Biochemist: The target is an SMI1/KNR4 family protein from Bacillota: MGLFDKFKQSKFEIKPFGKVKKEDIVKIEKLFDVILPNDYKKFLSNYNGGAVANNGFNEIHLDDVNGNINIDVLYGIHTGNSYSDIEYWTKEYAEDLLEKAIIIGDSLQHGFIVLICDGSNDGIYYYDDSYHFDTSNDESNVYLIADTFDEFWKSLNK

The starting design is a 93-residue minibinder: EEKEEKLERLEKRYLRLFLIATNNPEAREILAQKLEKQKKKPSKKDSLFYKFLVIVLFYIAAFLQNDDYSPEEAIEILLFDFRSILKENAKEN

Predicted structure:
């Protein structure tokens, strides 16, 4: 019907949750005792997360699970909806997460998108919290998507 | 034992869907689009997801229409319905 509907079907599309101040990002770093990568902090400053259009361009193939996931939501800071906030989900899963891991998004059917920033295993990961894929178990349910947030973001925004 | 843990993890995920979508209209739209675009012959995992999705969207609509309906009450009903679906799915196997 509308012109924007046609454009949405042709590319990766995200509706941002809004901008956030650097001070609020620093508060998240202090809360979780992490140092967030500069490329991810830039994304937070410009978008503060967002809801991703389900148009096929949000799909990622992961060889390690023999399947695909969708990037559906990227979480933000003080979005006005705590269930869209990094803080809520990272706290909720703190006992299950590796140290220095931050839940930054959601593949609603498949699991979480996690940022690890421990200095050794830095990257963007898929965390299969429900064991959706047959390869997942108590020993192995976290899968690398990209080495950096910029690489992750570029793979979606071709 | 392992079966029970997997069920708990699945329940937590679908409760998460309810919590996200209750407060995020864009997430509700994403979920509705996933249901609308479902294949005629979905996999067992996809079929289960669509069943839960119908229930999640139904209770979100009911919750939003009823000011006296607390989130805690909705969660209890959702968990009951999710467990019922999981039991039926196990019997079919």
């Amino acid at each position: 019907m509308g012109l924007f509907d046609k454009f949405k079907q042709s590319k990766f599309e995200i509706k941002p949750f809004g901008k956030v101040k650097k001070e609020d990002i620093v508060k998240i770093e202090k809360l979780f005792d992490v140092i967030l990568p500069n490329d991810y902090k830039k994304f937070l400053s410009n978008y503060n997360g967002g809801a991703v259009a389900n148009n096929g361009f949000n799909e990622i193939h992961l060889d390690d699970v023999n399947g695909n996931i969708n990037i559906d939501v990227l979480y933000g800071i003080h979005t006005g909806n705590s269930y869209s906030d990094i803080e809520y989900w990272t706290k909720e899963y703190a006992e299950d997460l590796l140290e220095k891991a931050i839940i930054i998004g959601d593949s609603l059917q498949h699991g979480f998108i996690v940022l690890i920033c421990d200095g050794s295993n830095d990257g963007i990961y898929y965390y299969d919290d429900s064991y959706h894929f047959d390869t997942s178990n108590d020993e192995s349910n976290v899968y690398l998507i990209a080495d950096t947030f910029d690489e992750f973001w570029k793979s979606l925004n071709k | 034992e392992e079966k029970e843990e997997k069920l708990e993890r699945l329940e937590k995920r679908y409760l998460r869907l309810f919590l996200i979508a209750t407060n995020n209209p864009e997430a509700r739209e994403i979920l509705a689009q996933k249901l609308e675009k479902q294949k005629k012959k979905p996999s067992k995992k996809d079929s289960l997801f669509y069943k839960f999705l119908v229930i999640v969207l139904f209770y979100i609509a009911a919750f939003l229409q009823n000011d006296d309906y607390s989130p805690e009450e909705a969660i209890e009903i959702l968990l009951f319905d999710f467990r019922s679906i999981l039991k039926e799915n196990a019997k079919e196997n």

Where do they meet?

Structural biologist: The binder's first helix lies across the target's Tyr83, Trp89 and Leu108 and reaches its acidic Asp106 and Asp129. The second helix runs past target Lys15 and Ala51, and the third meets Gln109. All structures and effects here are predicted, not measured.

Biochemist: Could R13S with F49L boost the binder's affinity?

Structural biologist: No, predicted binding falls sharply. Binder Arg13 formed salt bridges with target Asp106 and Asp129, while binder Phe49 rested against target Gln109. The variant cannot be placed reliably, and either substitution could be responsible.

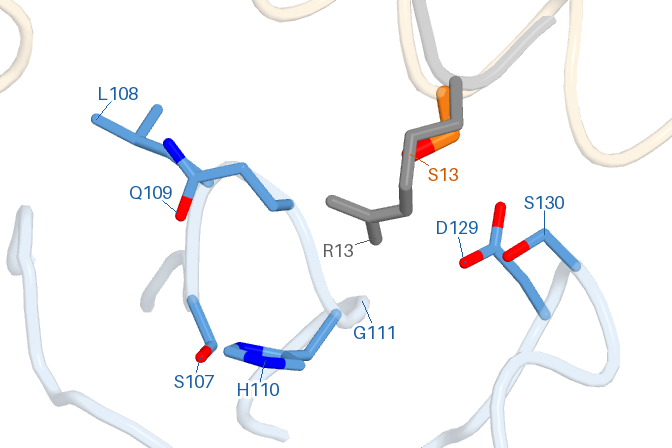
R13S near Asp129 and Ser130, with the old side chain gray, the new one orange and target residues blue. Only one of the repeated predictions is pictured each time, with dashes for its possible hydrogen bonds; the text counts only contacts that most of the models share.

Biochemist: Is F49I alone predicted to strengthen or weaken binding?

Structural biologist: To weaken it greatly, leaving no dependable bound structure. Branched isoleucine may be a poor replacement for the flat ring against target Gln109.

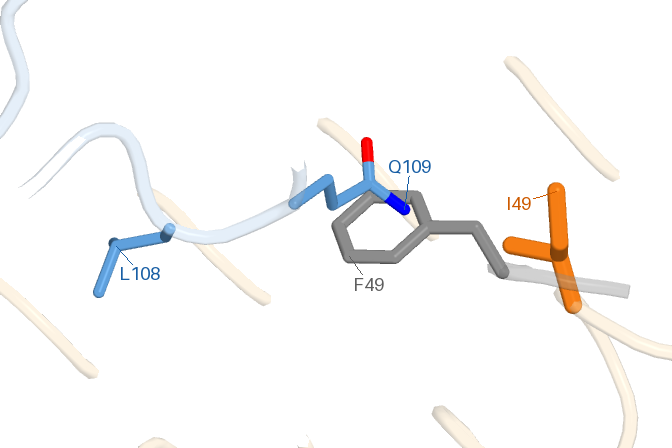
F49I beside target Leu108 and Gln109.

Biochemist: Does E26F, in the second helix, damage the interface?

Structural biologist: No, binding likely holds. The salt bridge to target Lys15 goes, but the ring keeps contact with Lys15 and Ala51 and adds Phe17, perhaps compensating. The parent sequence stays.

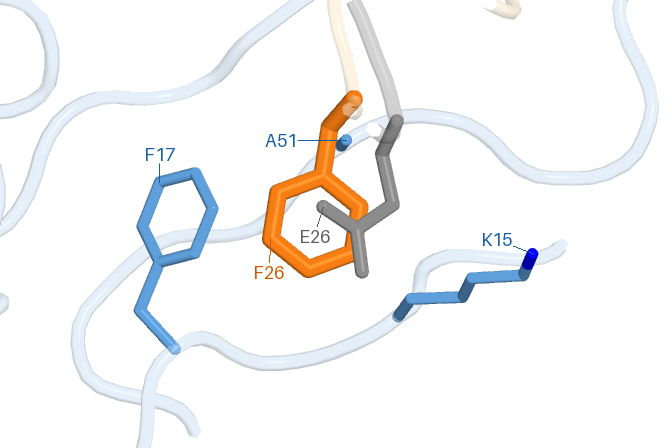
E26F with target Lys15, Phe17 and Ala51.

Biochemist: Does K6H weaken the interaction?

Structural biologist: No, it is predicted to be essentially unaffected. Lysine only grazed target Tyr131, and histidine grazes Ser130, so this first-helix position seems peripheral.

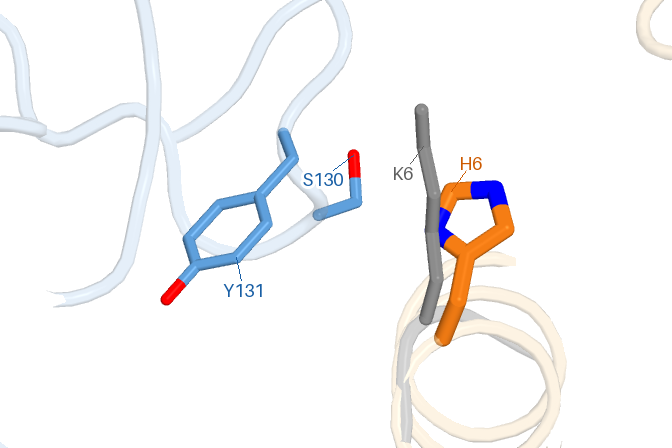
K6H near target Ser130 and Tyr131.

Biochemist: Could R9I improve binding?

Structural biologist: No, it likely stays level. Isoleucine loses arginine's hydrogen bonds to target Tyr131 and the Asp129 backbone but still lies against Ser130 and Tyr131, suggesting those bonds are dispensable.

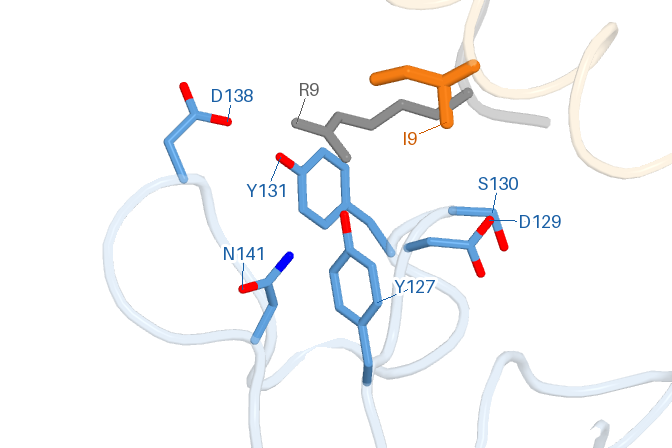
R9I with target Asp129, Ser130 and Tyr131.

Biochemist: Are L17Y and E26L together predicted to help or hurt?

Structural biologist: To hurt, and the binding geometry becomes uncertain. Binder Leu17 touched target Leu108, and binder Glu26 paired with target Lys15. Since position 26 tolerated phenylalanine, I suspect crowding by tyrosine, but the pair doesn't isolate it.

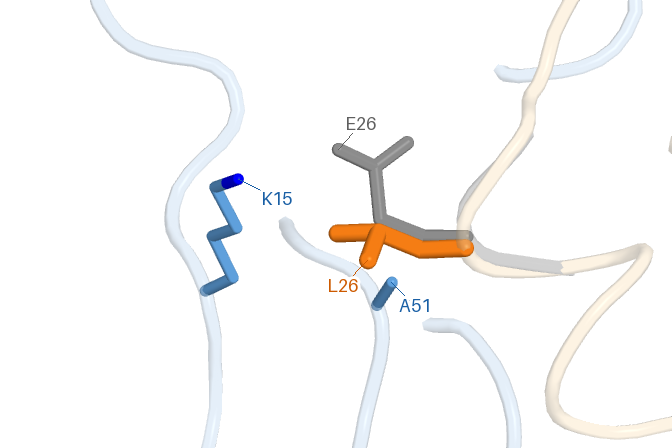
E26L beside target Lys15 and Ala51.

Biochemist: Would I20V with F49L harm the interface?

Structural biologist: Yes, binding likely suffers badly, with no trustworthy placement. Binder Ile20 sat against target Trp89 and Leu108, and valine offers less hydrophobic surface. But the Phe49 ring goes too, so neither can be singled out.

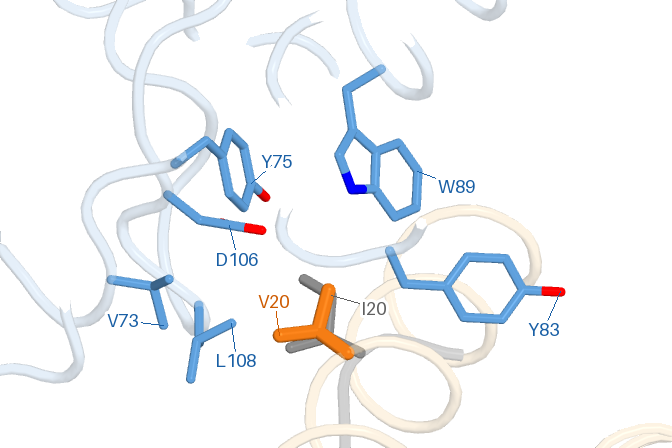
I20V near target Tyr83, Trp89 and Leu108.

Biochemist: Do N23T and D46Y loosen the interaction?

Structural biologist: No, the prediction hardly moves. Binder Thr23 keeps the backbone hydrogen bond to target Asn81 and the Tyr83 contact, adding further hydrogen bonding to Asn81. Loop position 46 trades its hydrogen bond to target Gln109 for contact with His132. Neither is kept.

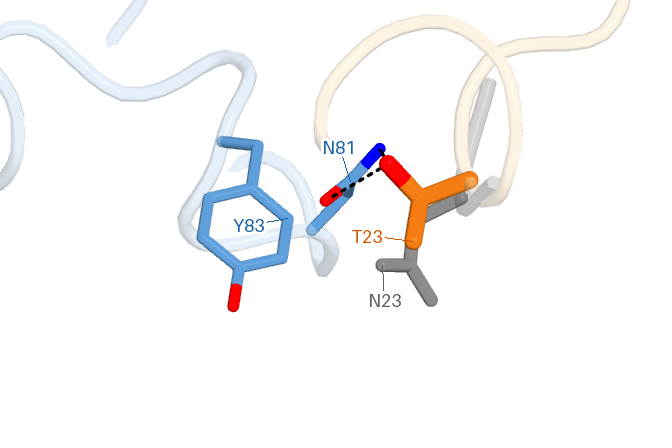
N23T beside target Asn81 and Tyr83.

Biochemist: Could K45R, in that loop, raise affinity?

Structural biologist: No, it likely stays level. Lysine hydrogen-bonded to the target's His132 backbone and paired with Asp134. Arginine makes no lasting contact, so those interactions apparently contribute little.

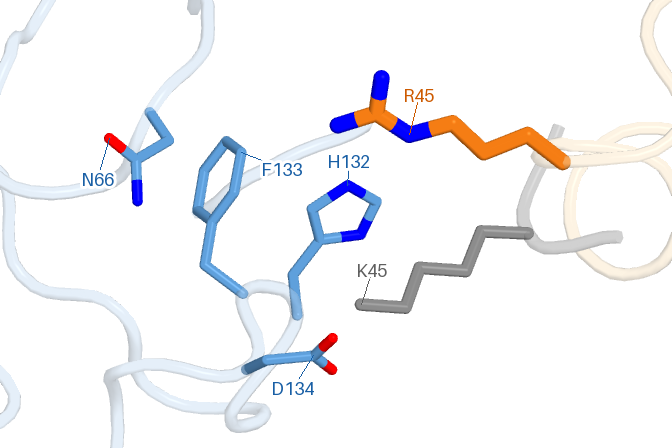
K45R near target His132 and Asp134.

Biochemist: Is F49Y expected to strengthen or weaken binding?

Structural biologist: To weaken it greatly, with no reliable complex. Tyrosine only adds a hydroxyl to the ring that met target Gln109. Taken with isoleucine, this suggests a need for phenylalanine's particular shape and nonpolar character.

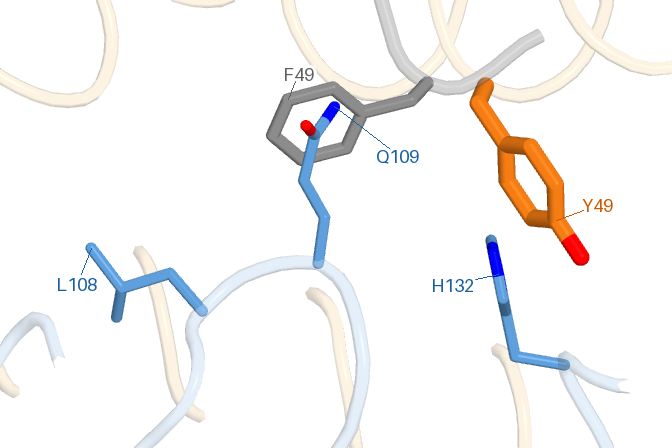
F49Y with target Leu108, Gln109 and His132.

Biochemist: Does R13M damage the interface?

Structural biologist: Yes, binding likely suffers, and the binder's placement is uncertain. Methionine is long but neutral, unable to reproduce arginine's salt bridges or its hydrogen bonds to the target's Ser107 and Leu108 backbone.

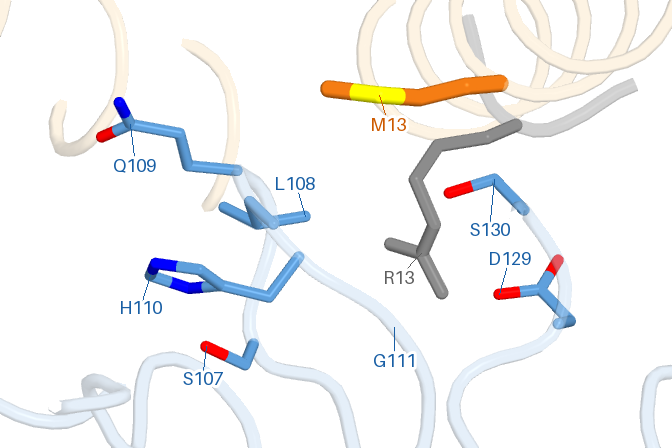
R13M near target Ser107, Leu108 and Asp129.

Biochemist: Does R13K weaken the interaction?

Structural biologist: No, it is predicted to tighten. Lysine gives up arginine's salt bridges, hydrogen-bonding to the target's His110 backbone and touching Ser130. Binder Arg16, already paired with those aspartates, gains a hydrogen bond to target Tyr93. I infer that positive charge matters at position 13 more than direct pairing. This becomes the parent sequence.

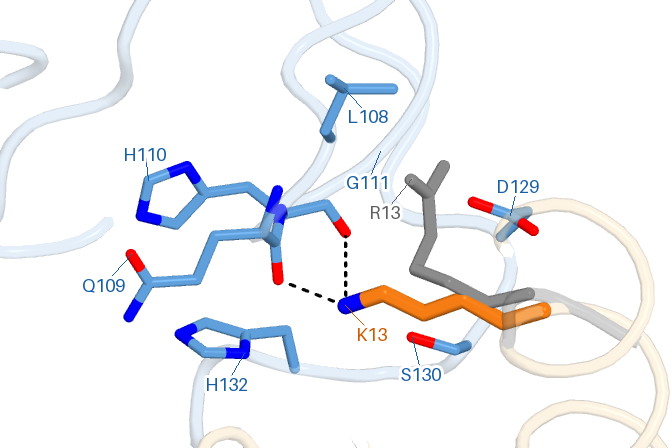
R13K with target His110, Asp129 and Ser130.

Biochemist: Could adding N23H and Q33N boost binding?

Structural biologist: Yes, it likely does, and both carry forward. Binder His23 preserves the contacts with target Asn81 and Tyr83, while position 33 loses a glancing contact with target Asn54. Elsewhere, binder Arg9 gains a salt bridge to target Asp96 and binder Lys12 a hydrogen bond to the Glu92 backbone, though binder Asn24 releases target Ser84. Neither substitution can be credited alone.

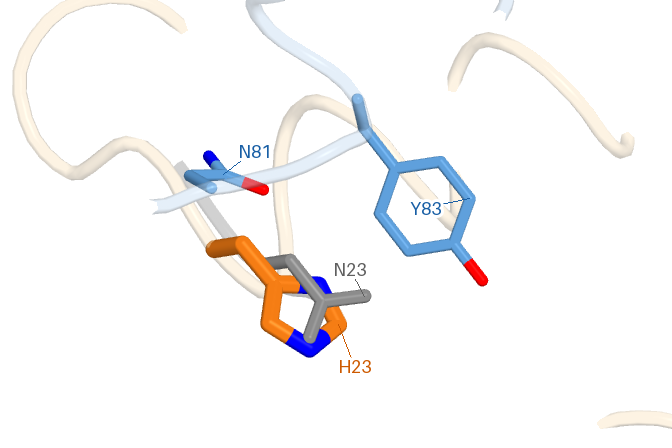
N23H beside target Asn81 and Tyr83.

Biochemist: Is K12R predicted to strengthen or weaken binding?

Structural biologist: Neither. Arginine still meets target Glu92 and Tyr93, and forms a salt bridge with Asp96 as binder Arg9 loses its own. That looks like an even exchange, and lysine stays.

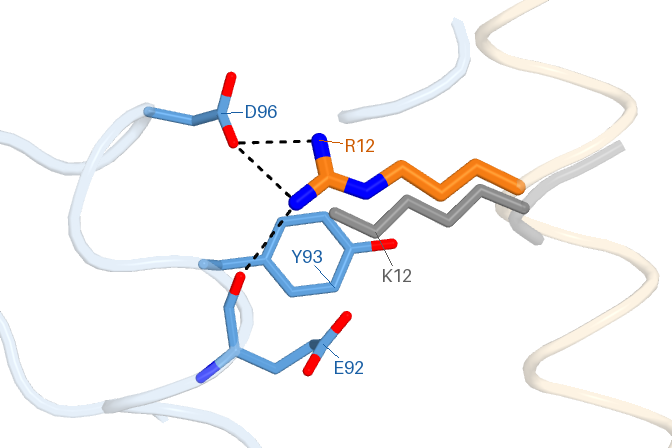
K12R with target Glu92, Tyr93 and Asp96.

Biochemist: Would L35V harm the interface?

Structural biologist: Yes, binding likely suffers. Neither side chain touches the target consistently, so contacts don't explain it. Valine, less suited to helices, might unsettle the binder's second helix.

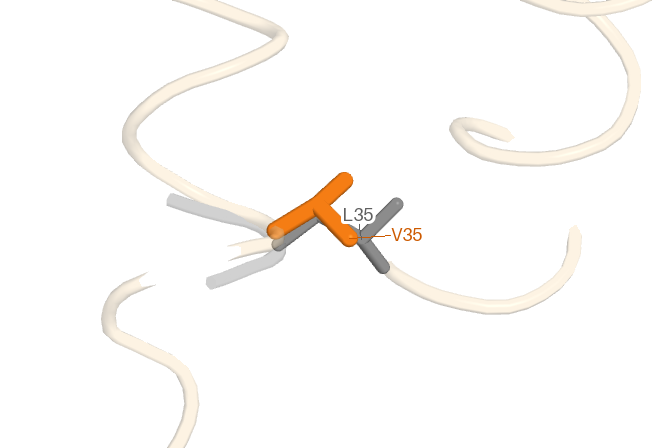
L35V, with no target residue close enough to draw.

Biochemist: Does P71L weaken the interaction?

Structural biologist: No, it is predicted to tighten, and Leu71 joins the parent sequence. Proline made no persistent target contact, and leucine only brushes target Tyr83. That explains little, though replacing proline might alter the binder's fourth helix favorably.

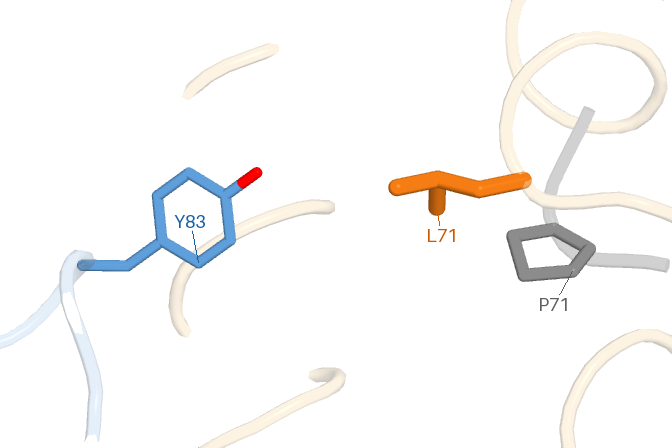
P71L near target Tyr83.

Biochemist: Could L19K improve affinity?

Structural biologist: No, it likely reduces it. Lysine retains leucine's contact with target Tyr83 and adds a hydrogen bond to Tyr88, but binder Lys13 loses one the parent sequence makes to the target's Leu108 backbone. This aromatic patch may prefer a nonpolar neighbor.

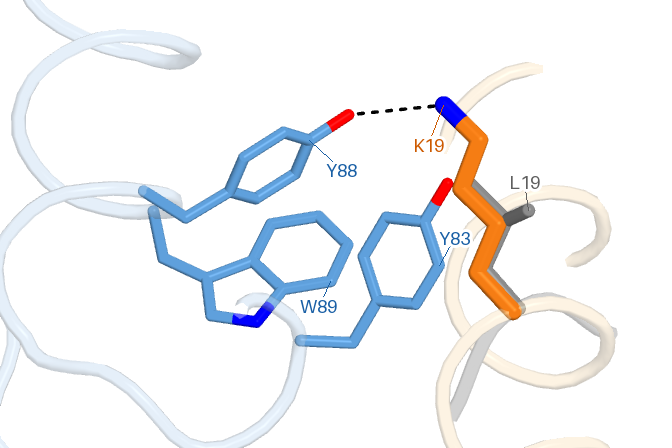
L19K among target Tyr83, Tyr88 and Trp89.

Biochemist: Is E26D expected to help or hurt?

Structural biologist: Neither; predicted binding stays about the same. The shorter acid still pairs with target Lys15 and touches Ala51, although binder Lys34 slips off target Gln109. Glutamate stays.

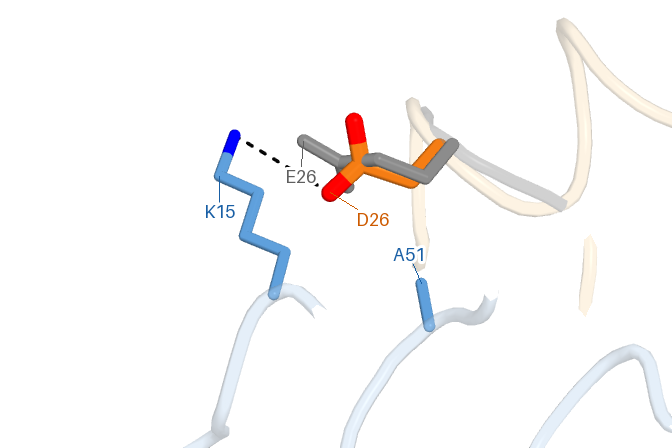
E26D beside target Lys15 and Ala51.

Biochemist: Which design comes out best overall?

Structural biologist: The one carrying R13K, N23H, Q33N and P71L, with a confidently modelled interface and far better predicted binding than the start: EEKEEKLERLEKKYLRLFLIATHNPEAREILANKLEKQKKKPSKKDSLFYKFLVIVLFYIAAFLQNDDYSLEEAIEILLFDFRSILKENAKEN

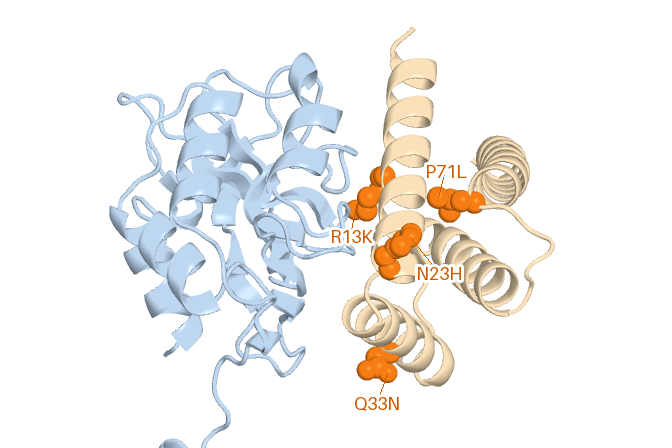
The final complex, with the target pale blue, the binder pale orange and substituted side chains as orange spheres.

Biochemist: So what does this target want from a binder?

Structural biologist: The predictions favor positive charge facing its acidic patch: lysine at binder position 13, alongside Arg16, which pairs with target Asp106 and Asp129 but was never varied. They favor phenylalanine at 49 against target Gln109 and leucine at 19 against Tyr83. Binder Leu17 and Ile20 cover target Leu108 and seem worth keeping, though each changed only in a pair.

Keep leucine at binder positions 35 and 71, and His23 with Asn33. Positions 6, 9, 12, 26 and 45 tolerate the single substitutions tried. Avoid a neutral side chain at 13, lysine at 19, valine at 35, and replacing Phe49, even with tyrosine.